Client: The target is a Pseudomonas baseplate assembly protein: MESLSEQFQKTQGAPVERDGRIFVPMHKIPLRTGRNAFVVRRLACNAPLVPGLRIKAVKGEIEVNGQTHAEVILWADTSPDVVTFDVKAKVSAELRLWNVWRAGDLVQAWVGEAGISVTQAGSVVKLECSGGDVKLNCAALVVEIEPVE

My starting design is a 73-residue minibinder: DILEKYKERLKNGILIADKSEVFVIEEKNVKDYEKAKELGRFYYYDLPEGREVEAEIVGYNEEDGLIFARIID

Co-folded model of the target and the binder:
Amino acid sequence: MESLSEQFQKTQGAPVERDGRIFVPMHKIPLRTGRNAFVVRRLACNAPLVPGLRIKAVKGEIEVNGQTHAEVILWADTSPDVVTFDVKAKVSAELRLWNVWRAGDLVQAWVGEAGISVTQAGSVVKLECSGGDVKLNCAALVVEIEPVE
Amino acid sequence: DILEKYKERLKNGILIADKSEVFVIEEKNVKDYEKAKELGRFYYYDLPEGREVEAEIVGYNEEDGLIFARIID
Repeated sequence: MESLSEQFQKTQGAPVERDGRIFVPMHKIPLRTGRNAFVVRRLACNAPLVPGLRIKAVKGEIEVNGQTHAEVILWADTSPDVVTFDVKAKVSAELRLWNVWRAGDLVQAWVGEAGISVTQAGSVVKLECSGGDVKLNCAALVVEIEPVE
Repeated sequence: DILEKYKERLKNGILIADKSEVFVIEEKNVKDYEKAKELGRFYYYDLPEGREVEAEIVGYNEEDGLIFARIID
């Protein structure tokens, strides 16, 4: 059986159905031009290697802890369970979010059964992320992302 | 375990991604892997950028079927 990583390479990141659920390799959030603010809540971390949520701003910059970057990683072992950040966005900007994990000094993504099941309740987006194991495990990293005023 | 050398960039332990970062890909996901291995480079669909990019091979984990690579375009 093809793994999610194999399927995503074939589909160039288009959604894939597995076991009645839709998986994506990366979740995208469109941004308003100007200032956007978000809160991220890590709800669960059940993985053999430390996971993180990687967030990339396209046509924008992420501001967190007084620093500005195009891309950050919120690691489960070193970041708070609740993180707020701002994004300064140009026209047609978006956030791209996916799970990563550490293997020694290396940050890995999109191998094995890595993938994200996305659900939305109102303005809250829940990402149930499976890491790079041989078995699908959507409890490996669970986060919620919500825009704030 | 912990990427201590990067913690100094952020107070709350948020690691800033290095743009020359080594990434991991499975060898079975590399088109024409034997040729890529001979050349030390291959084309790969980079999901964050949403386009195909060229990468150079910088290492192997043969037991796990993994390749370590770096984007070069």

How does it sit?

Consultant: The binder's loop from Gly13 to Ala17 lies along the target strand around Ile73. Binder Leu47 and Pro48 rest against target Trp110, while binder Val22 and Phe68 meet target Leu106. Binder Glu26, Lys28, Asn29 and Tyr45 face the target's N-terminal helix. These structures and all binding effects are computed, not measured.

Client: Is the D1Q variant predicted to bind better?

Consultant: No, comparably. Neither aspartate nor glutamine holds a steady target contact at the binder's tip. The starting design remains the current lead.

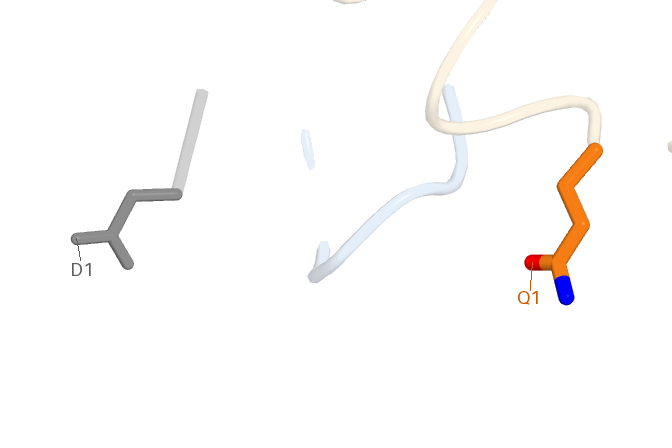
D1Q is shown with the old side chain gray and the new orange; target residues, blue in other close-ups, are too distant to appear. Each close-up shows one of several predicted models, with close polar atoms joined by dashes; the description keeps to bonds found in a majority of the models.

Client: Is N12V with E26Y an improvement?

Consultant: No, a predicted step backward. Binder Asn12 only grazes target Asn65, but binder Glu26 hydrogen-bonds to target Ser5 and the Gly112 backbone. Losing those bonds may hurt, though the variant cannot be placed reliably and either mutation could be responsible.

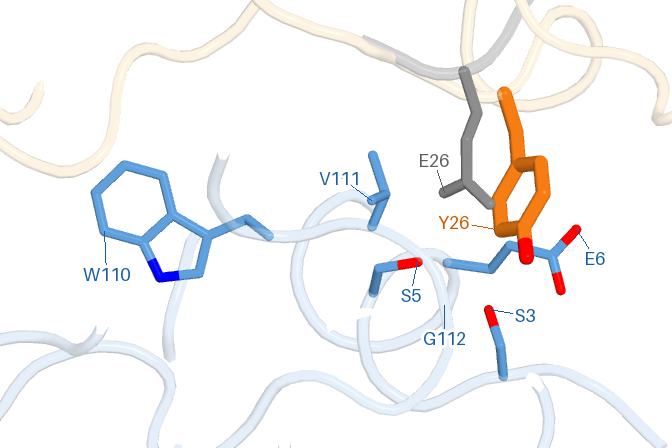
E26Y is shown with target Ser5, Val111 and Gly112.

Client: Does F68Y make a stronger or weaker binder?

Consultant: Stronger, by prediction, and it becomes the current lead. Either ring on this binder strand lies against target Leu106. The pose shifts and binder Ile16 leaves target His69, but the contacts do not explain why the added hydroxyl helps.

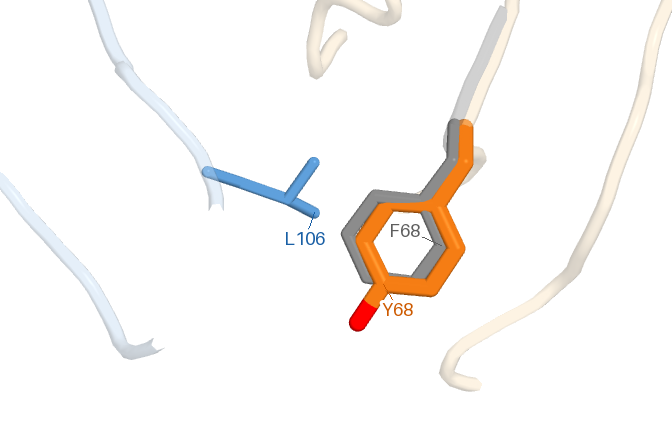
F68Y is shown beside target Leu106.

Client: Is the effect of L3Q with Y45Q on affinity positive, negative or null?

Consultant: Negative, as modelled. Binder Leu3 only brushes target Asn65, whereas binder Tyr45 leans on target Gln12 and bonds through its backbone to target Gln9. The ring's broad surface may be missed, but the pair yields no trustworthy pose to check.

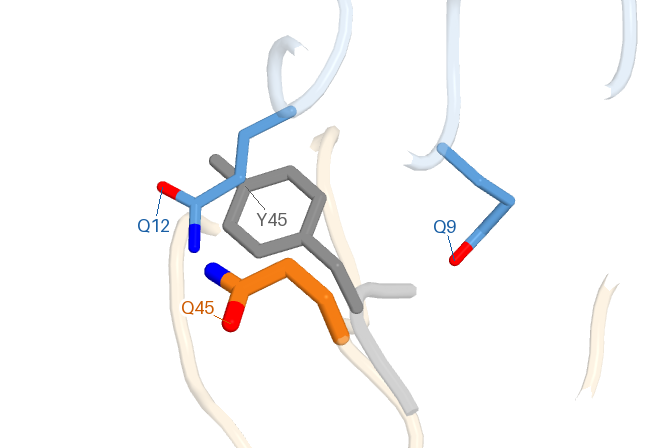
Y45Q is overlaid on the earlier pose beside target Gln9 and Gln12.

Client: Is F23V with P48A likely to harm binding?

Consultant: No, a large benefit is predicted, and both join the current lead. Binder strand position 23 has no steady target contact either way. Binder Ala48 keeps proline's backbone bond to target Arg96 and its contact with target Trp98 and Trp110. Elsewhere, binder Ile16, Val24 and Leu47 pick up target His69, Leu106 and Phe8, respectively. Smaller residues may let the binder settle better, though neither mutation can take sole credit.

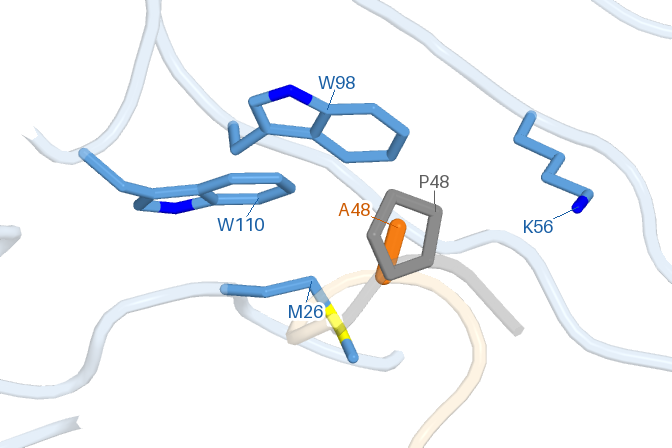
P48A is shown with target Trp98 and Trp110.

Client: Is A17V with Y45R predicted to bind better?

Consultant: No, worse. Binder Val17 touches target Glu71 as alanine does. Binder Arg45 keeps tyrosine's contacts and adds a hydrogen bond to the target's Gln12 backbone, so the contacts leave the decline unexplained.

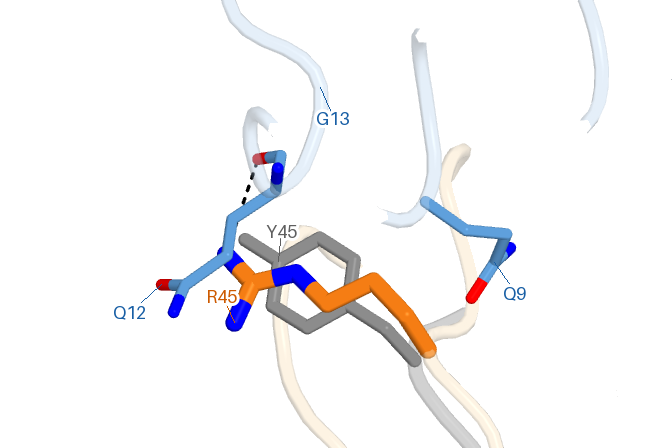
Y45R is shown with target Gln9, Gln12 and Gly13.

Client: Does G50E with E52K improve on the current lead?

Consultant: No, it is predicted to be on par, so neither is kept. Both strand positions start without steady contacts, and binder Lys52 gains none. Binder Glu50 reaches target Met26 and forms salt bridges with target Lys28 and Arg96. Those may barely repay the cost of drawing charges out of water.

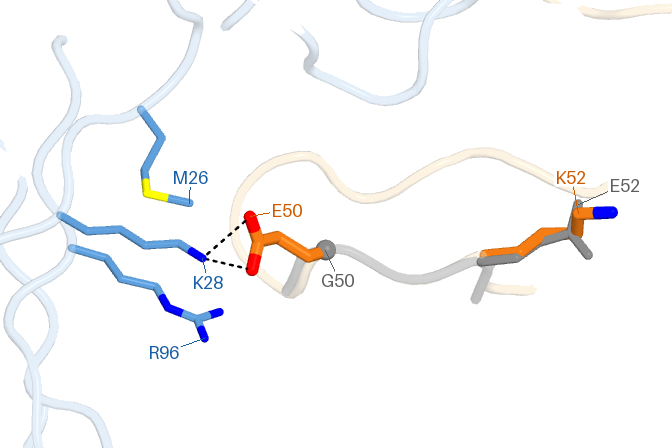
G50E and E52K are shown with target Met26, Lys28 and Arg96.

Client: Is the variant with L15F and A17P stronger or weaker?

Consultant: Much stronger in the predictions, making it the current lead. Binder Leu15 by now only skims the target strand, whereas Phe15 pairs its backbone with target Ile73 and lies against Ile73 and Trp75. Binder Pro17 extends alanine's contact with target Glu71 to Arg54, Val72 and Ile73. Binder Asp1 and Ile2 also engage target Arg102, and Asp1 bonds to target Asp105. A larger hydrophobic face and a stiffer loop plausibly work together.

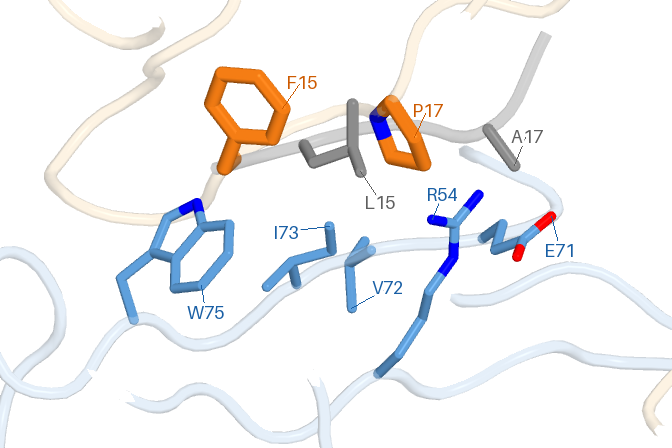
L15F and A17P are shown with target Arg54, Glu71, Ile73 and Trp75.

Client: What effect does I16T with A48D have on affinity?

Consultant: A strongly negative predicted one. Binder Thr16 loses isoleucine's contact with target His69. Binder Asp48 gains salt bridges to target Lys56 and Arg96, but leaves target Trp98 and sits near the like charge of target Glu71. The pose shifts and the binder's N-terminal contacts go. Either added polar group could be costly.

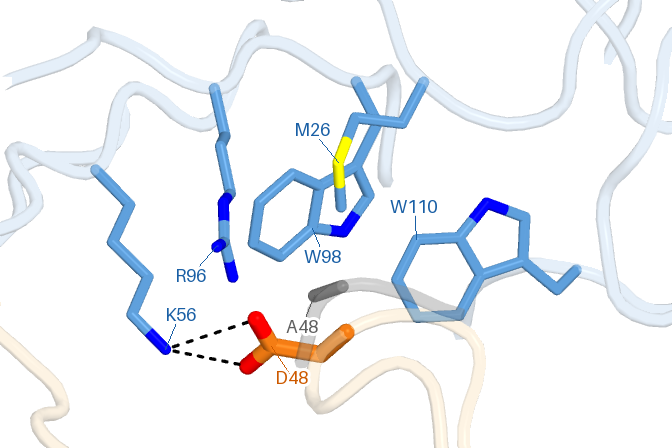
A48D is shown with target Lys56, Arg96, Trp98 and Trp110.

Client: Is F15Y likely to be harmful?

Consultant: No, it is expected to be neutral, and Phe15 stays. Tyrosine preserves the contacts with target Ile73 and Trp75, suggesting that either ring serves. Binder Tyr6 gains target Trp75 and Arg102, while binder Asp1 and Ile2 lose their hold on Arg102.

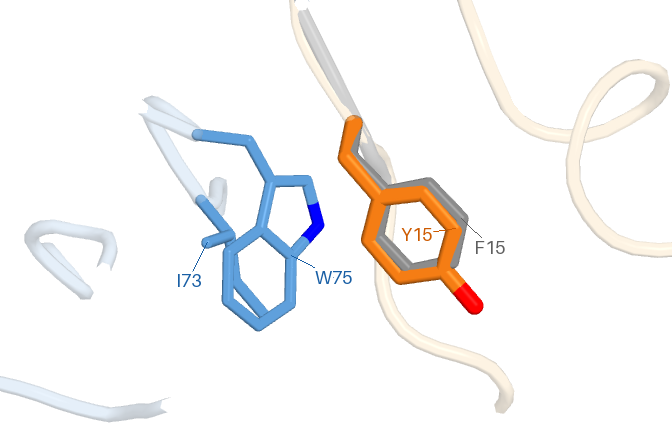
F15Y is shown with target Ile73 and Trp75.

Client: Is I2L with V24I predicted to be the better binder?

Consultant: No, comparable, so the current lead stands. Binder Leu2 adds target Trp75, Leu106 and Val107 to isoleucine's contacts, while binder Ile24 meets target Leu106 and Gln108 just as valine does. Touching more residues brings no evident gain here.

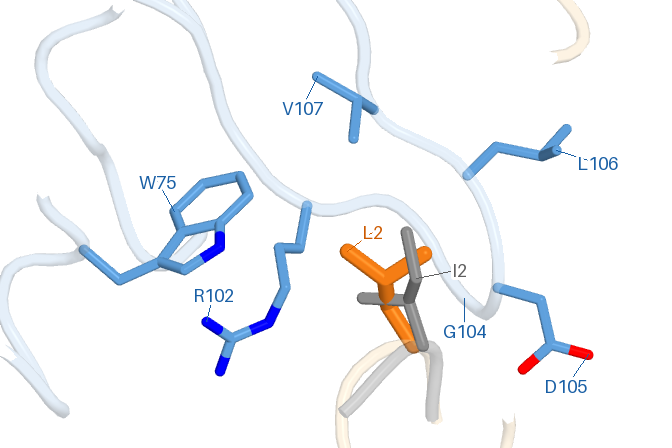
I2L is shown with target Trp75, Arg102 and Gly104 through Val107.

Client: Is P17H with L47Y an improvement?

Consultant: No, a predicted setback. Binder Tyr47 keeps leucine's partners and adds hydrogen bonds to target Gln9, but binder His17 trades proline's broad contact for a glancing one with target Glu71. The pose moves and the binder's N-terminal contacts drop away. These losses may outweigh the new bonds.

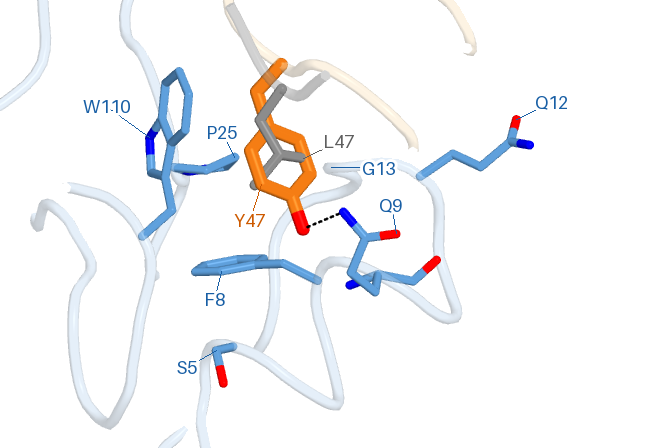
L47Y is shown with target Phe8, Gln9, Pro25 and Trp110.

Client: Does I16M bind more strongly or more weakly?

Consultant: More weakly, as computed. Both side chains touch target His69, but binder Asp1 and Ile2 lose target Arg102. Branched isoleucine may brace the loop better than flexible methionine.

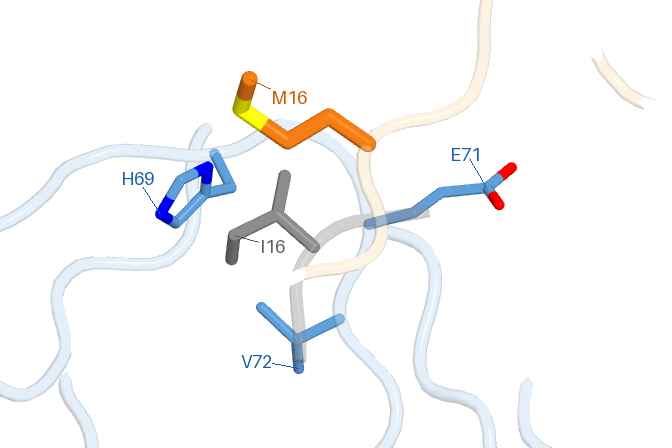
I16M is shown with target His69, Glu71 and Val72.

Client: Is the effect of A48P with Y68F positive, negative or null?

Consultant: Negative for predicted affinity. This step restores two starting residues, each keeping the same target partners, yet binder Leu47 loses target Phe8. Proline may restrict its neighbour's placement, although the missing hydroxyl at 68 could also account for the decline.

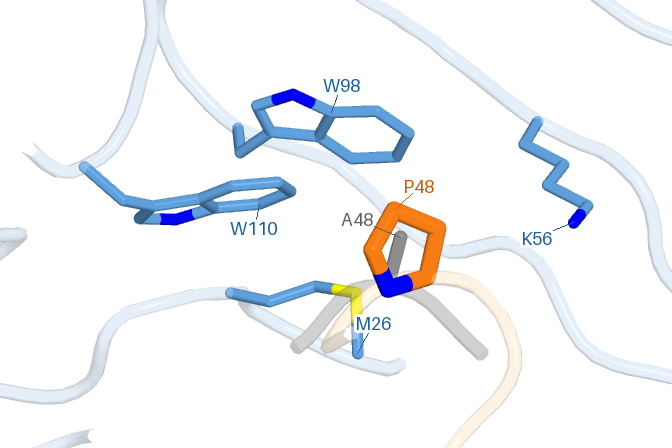
A48P is shown with target Trp98 and Trp110.

Client: Is E49M likely to hurt binding?

Consultant: No, the prediction is neutral, and Glu49 stays. Methionine exchanges this loop residue's salt bridge with target Lys56 for a backbone bond to target Arg96, and binder Leu47 loses target Phe8. That bridge appears replaceable.

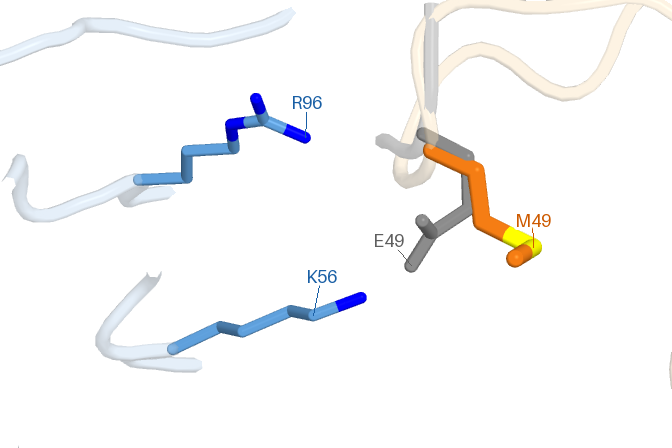
E49M is shown with target Lys56 and Arg96.

Client: Is L10F with Y45N predicted to bind better?

Consultant: No, worse. Binder Phe10 adds target Trp75 to leucine's contact with Thr78. Binder Asn45 retains target Gln9 and Gln12, with an extra bond to the Gln9 backbone, but the binder's N-terminal contacts disappear. Every replacement of Tyr45 fares worse, hinting that its ring matters, though each comes with another mutation.

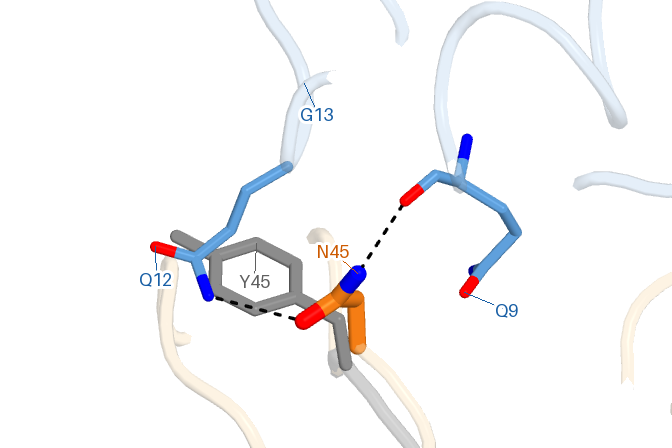
Y45N is shown with target Gln9, Gln12 and Gly13.

Client: Does G13S with F15I improve on the current lead?

Consultant: No, predicted binding declines. Binder Ser13 gives up glycine's bonds to target Thr78 and Ser79 and takes over the backbone pairing with target Ile73. Binder Ile15 still touches Ile73 but loses target Trp75, and the binder's N-terminal contacts go. The loop seems to slide along the strand, perhaps for want of glycine's flexibility or the aromatic ring.

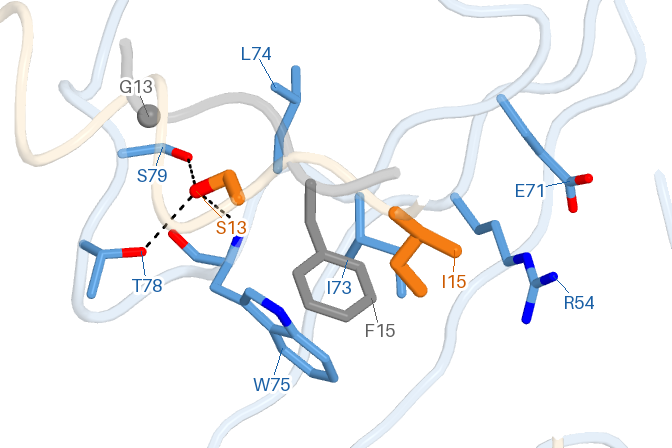
G13S and F15I are shown with target Ile73, Trp75, Thr78 and Ser79.

Client: Which design comes out best overall?

Consultant: The one carrying L15F, A17P, F23V, P48A and F68Y. It has a confidently modelled interface and is predicted to bind far better than the start: DILEKYKERLKNGIFIPDKSEVVVIEEKNVKDYEKAKELGRFYYYDLAEGREVEAEIVGYNEEDGLIYARIID

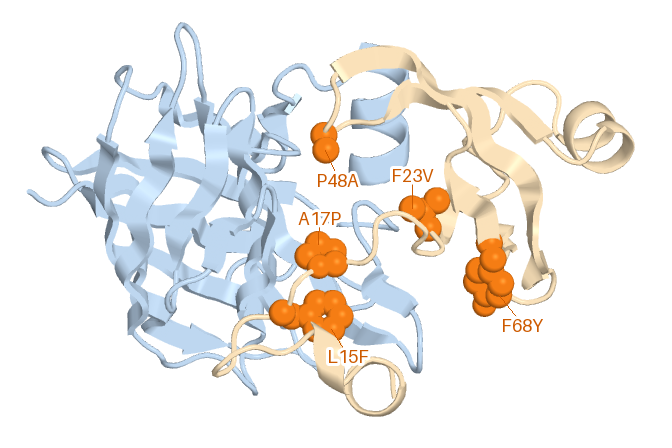
The whole complex shows the target in pale blue and the binder in pale orange, with mutated side chains as orange spheres.

Client: What does this target want from a binder?

Consultant: The predictions favor a largely hydrophobic loop paired with the target's Ile73 strand: glycine at binder position 13, isoleucine at 14 and 16, phenylalanine or tyrosine at 15, and proline at 17. They also favor binder Leu47 and a small, uncharged Ala48 against target Trp110, binder Tyr68 against target Leu106, and binder Glu26 and Tyr45 by the target's N-terminal helix. Many of these preferences rest on paired mutations, including Val23 away from the interface, and Ile14 rests on contacts alone.

They argue against methionine at 16 and, less directly, against threonine there, aspartate at 48, and removing the rings at 15 and 45. Extra salt bridges or hydrogen bonds bring no dependable predicted gain, so preserving the fit of the two loops comes first.